The target is a bacterial MmcQ/YjbR family DNA-binding protein.

Target sequence: MRRAQPAKKKPPPGSRERGSAPAETISRLRMICEKLPEAYEERAWVGTRWMVSKRNFAHVLEIDGGWPPAYARAASSAGPVTVLTFRTSEILSDALRTNGPPFFFAEWGTKWGTKVIGMTLGPSTDWDEVALLVTESYRLLAPKALLLGPRSNPR

Starting binder, the first template: MSPEEELERLYEGFYAELAAALDVALKKARSVREALGMVREVYAKYERRLEELAERIRREGGSLDYASEVYYEMRENLEELQAEVREAFARR

The two are predicted to dock like this:
Amino acid sequence: MRRAQPAKKKPPPGSRERGSAPAETISRLRMICEKLPEAYEERAWVGTRWMVSKRNFAHVLEIDGGWPPAYARAASSAGPVTVLTFRTSEILSDALRTNGPPFFFAEWGTKWGTKVIGMTLGPSTDWDEVALLVTESYRLLAPKALLLGPRSNPR
Amino acid sequence: MSPEEELERLYEGFYAELAAALDVALKKARSVREALGMVREVYAKYERRLEELAERIRREGGSLDYASEVYYEMRENLEELQAEVREAFARR
Repeated sequence: MRRAQPAKKKPPPGSRERGSAPAETISRLRMICEKLPEAYEERAWVGTRWMVSKRNFAHVLEIDGGWPPAYARAASSAGPVTVLTFRTSEILSDALRTNGPPFFFAEWGTKWGTKVIGMTLGPSTDWDEVALLVTESYRLLAPKALLLGPRSNPR
Repeated sequence: MSPEEELERLYEGFYAELAAALDVALKKARSVREALGMVREVYAKYERRLEELAERIRREGGSLDYASEVYYEMRENLEELQAEVREAFARR
């Protein structure tokens, strides 16, 4: 099993440029995510996502013309708008939702207590906050061994 | 063997069957309703399997965190695929 290099998986049939986030946004998320041990980037059916051990901890896409409909409903926007989804704890999820915009629930993904939060991204985005949220989503999903990595190599 | 490995295999099967169902739907379905039915049928089959596996994990005292992640991924794939199907048929 390859972890450092994404598998040579064929793109899903139907994958396409529609729904792709702006390249600059993808580049900023890539910079955040490549610091995370064994995180890898791949195309989703729509947009771009980042994975650790086959678990999706961050997913970015563009809503436009009310498409994709589930994302547009969750974000309460027909677009054009770029959205990022990530995983949170129940407590953090409640806090972020109470703050309101730019945060929203991605309600289709909740089962067994798990919460998926969405965030609209734009010119006023606090990218330090994004880095913290994405890193915490990674920590919720990553195997313990990856979370302990830096301490085992003091040299 | 481990619950995490079983969940990963379940998701891999789902992903492969979902991709195959989309291909068939785009090539052979005569309506958007029929195409959506094809992808939804795969989802329903794997949702049942996930529920069964999750119940077993719960009975054995295991965590449902990984099952929850698999569910989220399956739901995301379904929502995105339904959008793809609707777009494809709107252009016909």

All structures and binding outcomes here are computed predictions, not measurements.

## Mutant 1: L22M, E51S

Binder Leu22 (helix 1) rests against target Pro13 and Trp45, and Glu51 (helix 2) forms a salt bridge with target Lys111. With both replaced, predicted binding moves downward. No reliable pose emerges, perhaps because serine cannot pair charges and methionine is more flexible than leucine.

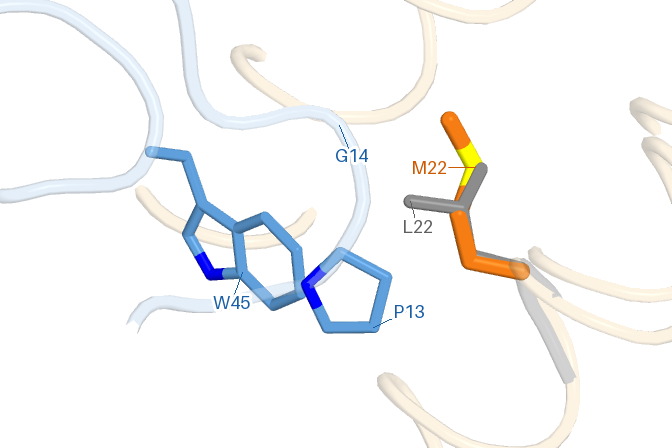
L22M overlaid on the template pose near target Pro13 and Trp45, with the old side chain gray, the new orange and the target blue. Here and below, any dashes link polar atoms that lie close in one sampled model; the text goes by what most predictions agree on, which may be fewer bonds.

## Mutant 2: D23V, E80D

Binder Asp23 (helix 1) has no stable contact, while Glu80 (helix 3) hydrogen-bonds to target Tyr71 and the backbone of Trp45 and Val46. Predicted affinity decreases relative to the template. The pose is uncertain, but aspartate may be too short to reach these partners.

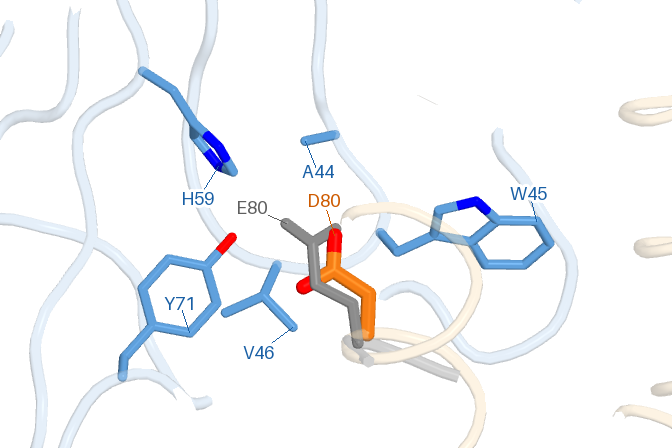
E80D overlaid on the template pose near target Trp45, Val46 and Tyr71.

## Mutant 3: E4H, A19L

In binder helix 1, Glu4 grazes target Arg55 and Ala19 grazes target Trp45. The mutant's affinity is expected to sink below the template's. It has no dependable pose, and such marginal contacts do not explain the loss.

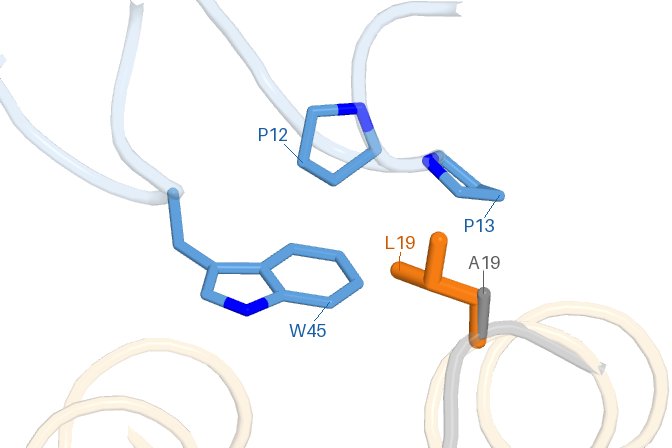
A19L overlaid on the template pose near target Pro13 and Trp45.

## Mutant 4: E69W, E84Q

In binder helix 3, Glu69 touches target Arg55, hydrogen-bonds to the Asn56 backbone and pairs with Arg87, while binder Glu84 lies against target Gly14. In a word, the prediction is worse. The new contacts are unresolved, though a bulky, neutral tryptophan plausibly suits the arginine patch poorly.

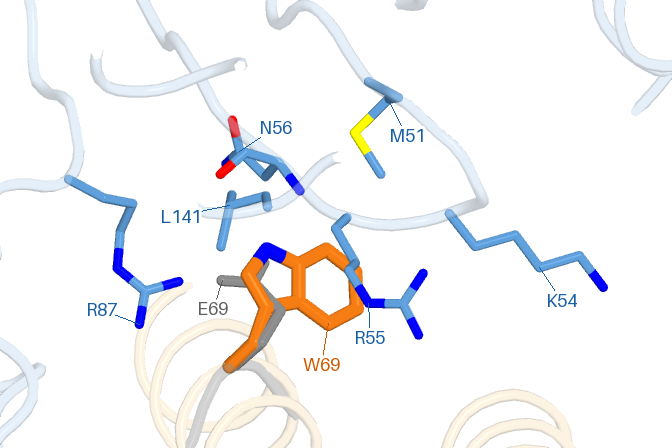
E69W overlaid on the template pose near target Arg55, Asn56 and Arg87.

## Mutant 5: E69Q, Y71Q

Glutamine replaces both binder Glu69, the partner of target Arg87, and Tyr71 (helix 3), which leans on target Lys111. The predicted direction of binding is downward. No clear pose results, and either the lost charge or the lost aromatic surface could be responsible.

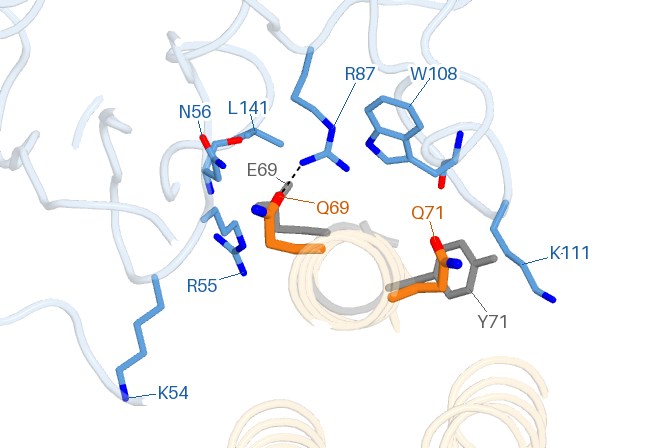
E69Q and Y71Q near target Arg55, Arg87 and Lys111.

## Mutant 6: E4D, A67P

Binder Glu4 brushes target Arg55, and Ala67, early in helix 3, sits against target Trp112. Computed affinity falls relative to the template. The pose is unreliable; proline, lacking a backbone amide hydrogen, may disturb the helix beside that tryptophan.

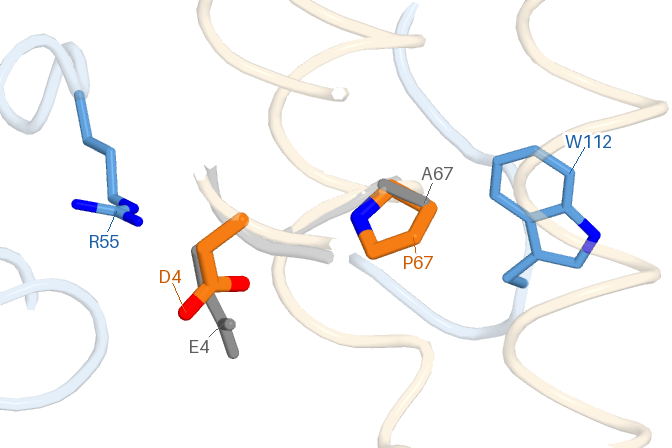
E4D and A67P overlaid on the template pose near target Arg55 and Trp112.

## Mutant 7: E73D, A83E

In binder helix 3, Glu73 pairs with target Arg49 and hydrogen-bonds to the Asn56 backbone, while binder Ala83 fits against target Trp67 and Pro68. Affinity is predicted to drop below the template's. The pose is unsettled, but aspartate may fall short of its partners, and glutamate may crowd a site suited to alanine.

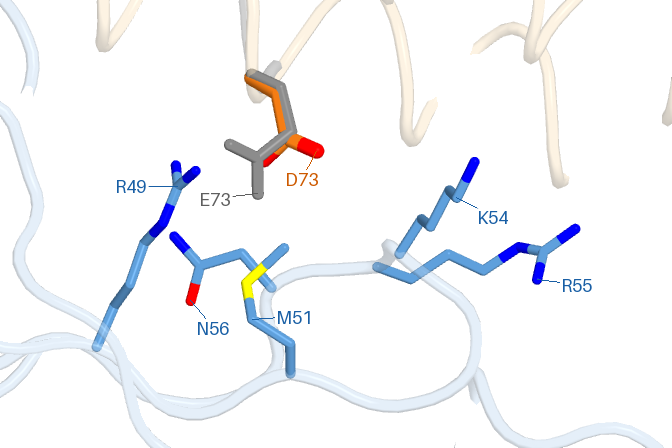
E73D overlaid on the template pose near target Arg49 and Asn56.

## Mutant 8: N77V, E80D

Binder Asn77 and Glu80, a turn apart in helix 3, both touch and hydrogen-bond to target Trp45. The computed verdict is worse. No trustworthy pose is available, but valine's side chain cannot hydrogen-bond, and aspartate may again lack reach.

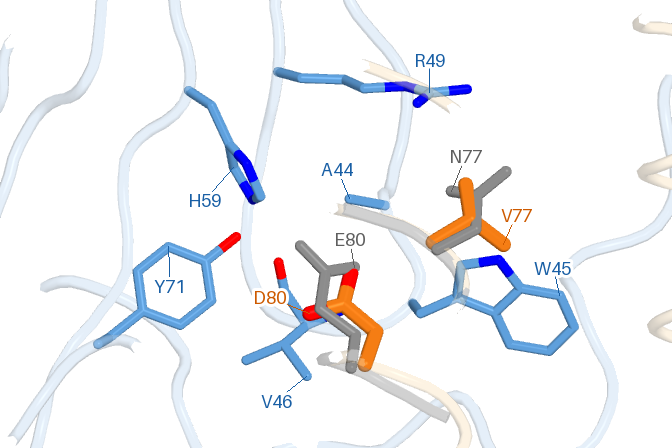
E80D and N77V overlaid on the template pose near target Trp45, Val46 and Tyr71.

## Mutant 9: Y11F, L18P

In binder helix 1, Tyr11 skims target Arg49 and Leu18 makes no persistent contact. Predicted binding moves sharply downward. The pose is undefined, and a mid-helix proline probably disrupts the fold, although its effect is not isolated.

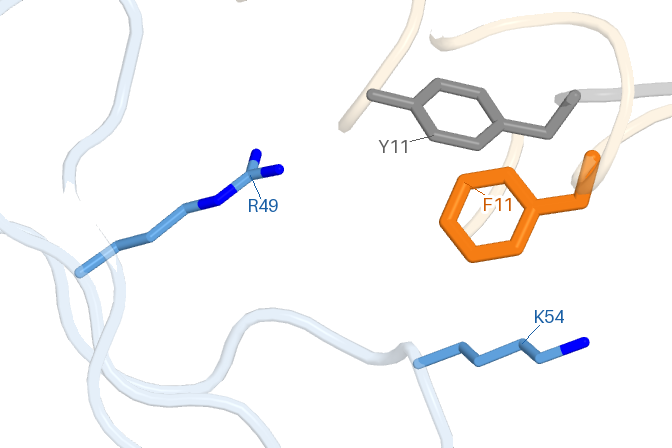
Y11F near target Arg49 and Lys54.

## Mutant 10: Y72F, E76K

Binder Tyr72 (helix 3) lies among target Asn56, Arg87, Gly109 and Val116 and hydrogen-bonds to Thr85. Binder Glu76 hydrogen-bonds to target Asn56, His59 and Tyr71. Predicted affinity roughly matches the template, which remains the starting design.

The binder docks differently, with Phe72 against target Ala70, Glu107 and Trp108, and Lys76 against target Arg73. The tie therefore does not show that the original hydrogen bonds are dispensable.

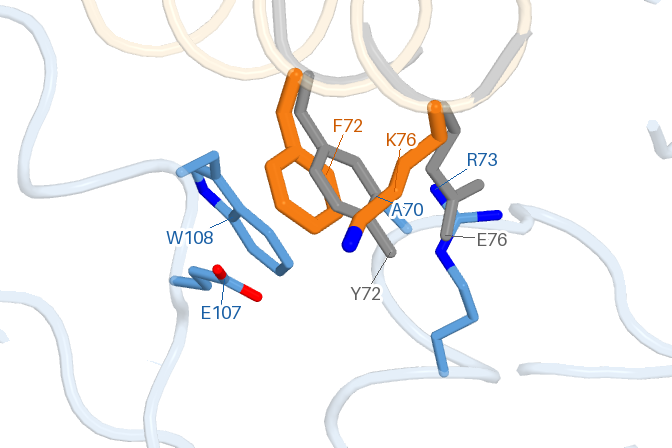
Y72F and E76K near target Ala70, Arg73, Glu107 and Trp108, with the template overlaid on the new pose.

## Mutant 11: E84Y

Binder Glu84, late in helix 3, contacts Gly14 in a target loop. The mutant's predicted affinity rises far above the template's, and it becomes the new template. Tyr84 hydrogen-bonds to the backbone of target Pro13. This lone replacement suggests that an uncharged aromatic side chain suits the loop better than a carboxylate.

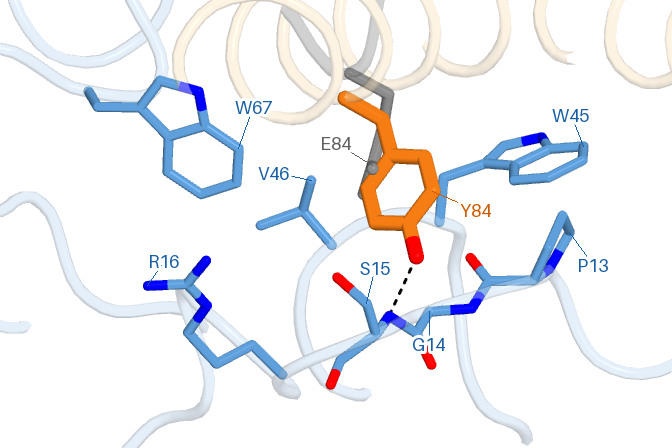
E84Y near target Pro13, Gly14, Trp45 and Trp67.

## Mutant 12: E69K, E87D

In binder helix 3, Glu69 and Glu87 form salt bridges with target Arg87 and Arg18, respectively. In short, the prediction is far worse.

Asp87 keeps its salt bridge, whereas Lys69 loses its own and brings positive charge close to target Arg55. Repulsion is the likelier cause, though binder Glu80 also loses hydrogen bonds to target Val46 and Tyr71.

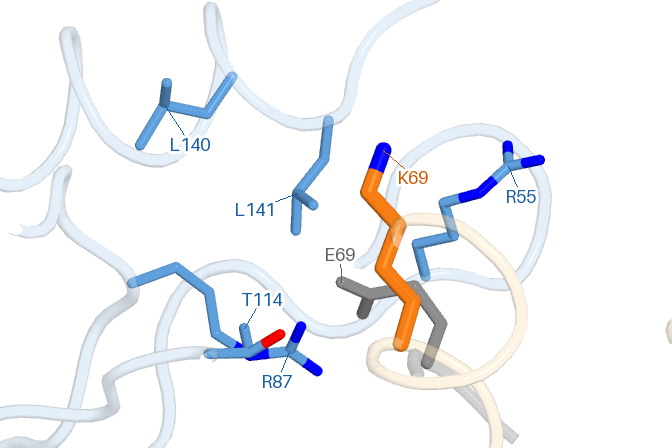
E69K near target Arg55, Arg87 and Leu141.

## Mutant 13: E80M, Y84E

Binder Glu80 hydrogen-bonds to target Trp45, Val46 and Tyr71, and binder Tyr84 to target Pro13. Predicted binding moves upward, and this mutant becomes the template.

Met80 nestles among target Trp45, Val46, Trp67 and Pro68, while the restored Glu84 only grazes Trp45. Binder Glu79 gains a salt bridge with target Arg73, and Glu76 loses its bonds to target Asn56 and His59. Because this design differs from the start only by E80M, that replacement accounts for its advantage over the start. A long nonpolar side chain probably fills this hydrophobic patch without the cost of burying a charge.

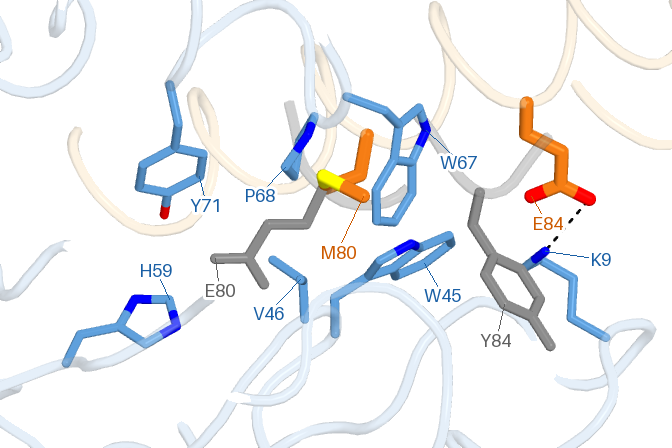
E80M and Y84E near target Trp45, Val46, Trp67 and Pro68.

## Mutant 14: E69N, E84D

Binder Glu69 contacts target Arg55 and Asn56 and pairs with Arg87, while binder Glu84 lightly touches target Trp45. Modelled affinity decreases steeply relative to the template.

Asn69 trades the salt bridge for a hydrogen bond, and Asp84 scarcely reaches target Trp67. Every mutant lacking the negative charge at position 69 fares worse, which suggests that it matters, although each carries a second replacement.

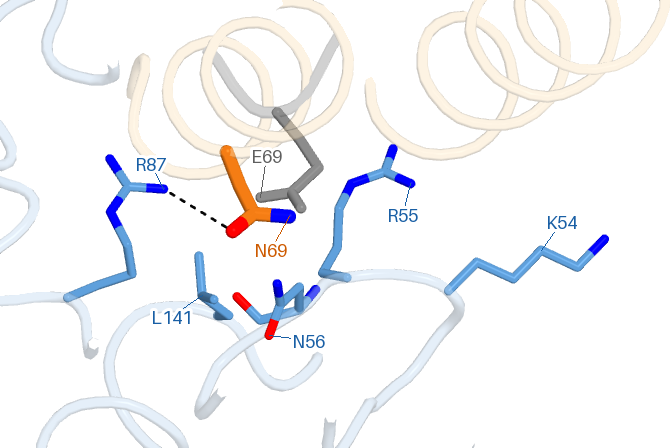
E69N near target Arg55, Asn56 and Arg87.

## Mutant 15: A19R, M80I

Binder Ala19 just reaches target Pro6, and Met80 spans target Trp45, Val46, Trp67 and Pro68. Affinity is expected to fall below the template's.

Arg19 lies against target Trp45, while Ile80 keeps only target Trp45 and Val46. The shorter, branched isoleucine apparently cannot span the patch, though the arginine may share the blame.

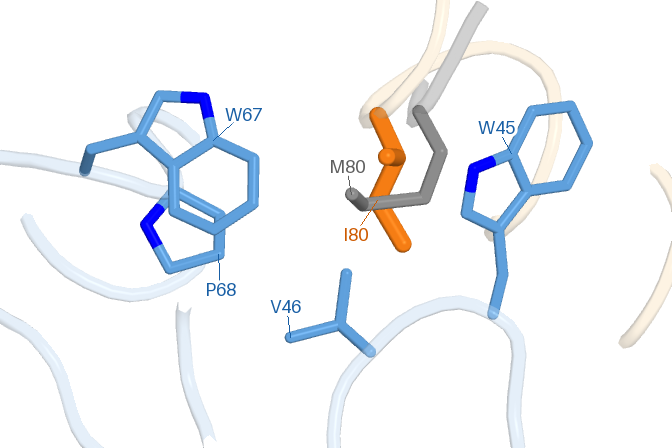
M80I near target Trp45, Val46, Trp67 and Pro68.

## Mutant 16: L81A, E84F

In binder helix 3, Leu81 presses against target Trp45, which binder Glu84 only brushes. In a word, the prediction is better, and both replacements are kept.

Phe84 contacts target Gly14, Trp45, Val46 and Trp67. Ala81 largely lets go of target Trp45, while binder Tyr15 gains a hydrogen bond to it and Leu18 settles against it. The aromatic ring probably drives the gain, consistent with E84Y, but the contribution of L81A is not separated.

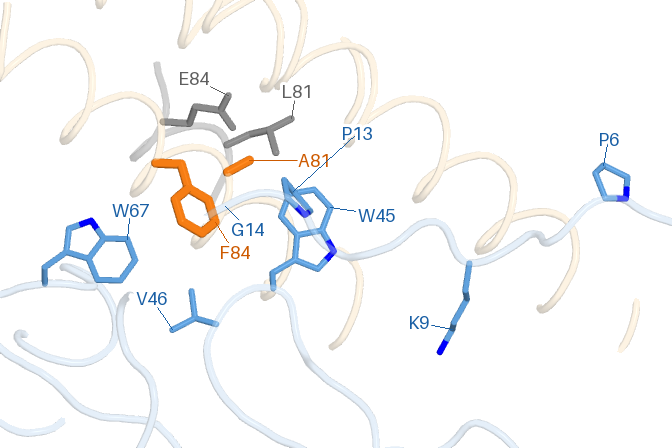
E84F and L81A near target Gly14, Trp45, Val46 and Trp67.

## What the predictions favor

Mutant 16 is the best design overall, carrying E80M, L81A and E84F, and is predicted to bind far better than the start.

Final sequence: MSPEEELERLYEGFYAELAAALDVALKKARSVREALGMVREVYAKYERRLEELAERIRREGGSLDYASEVYYEMRENLEMAQAFVREAFARR

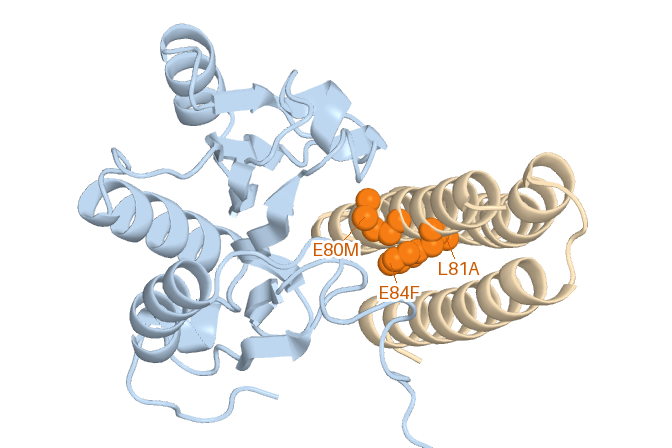
The final complex, with the target pale blue, the binder pale orange and side chains differing from the start as orange spheres.

Binder helix 3 carries most of the modelled interface. Against target Trp45, Val46, Trp67 and Pro68, the predictions favor a long, flexible nonpolar residue at binder position 80 and an aromatic ring at 84. Paired replacements suggest, less firmly, keeping binder Glu69 and Glu73 opposite target Arg87 and Arg49, Glu51 opposite target Lys111, and alanines at 67 and 83 against target Trp112 and Trp67. Binder Tyr72 and Glu76 occupy the middle of the interface, and replacing them together changes the pose without predicted benefit.

The predictions disfavor designs with a positive or neutral residue at binder position 69, aspartate at 73 or 80, isoleucine at 80, or proline introduced into a helix.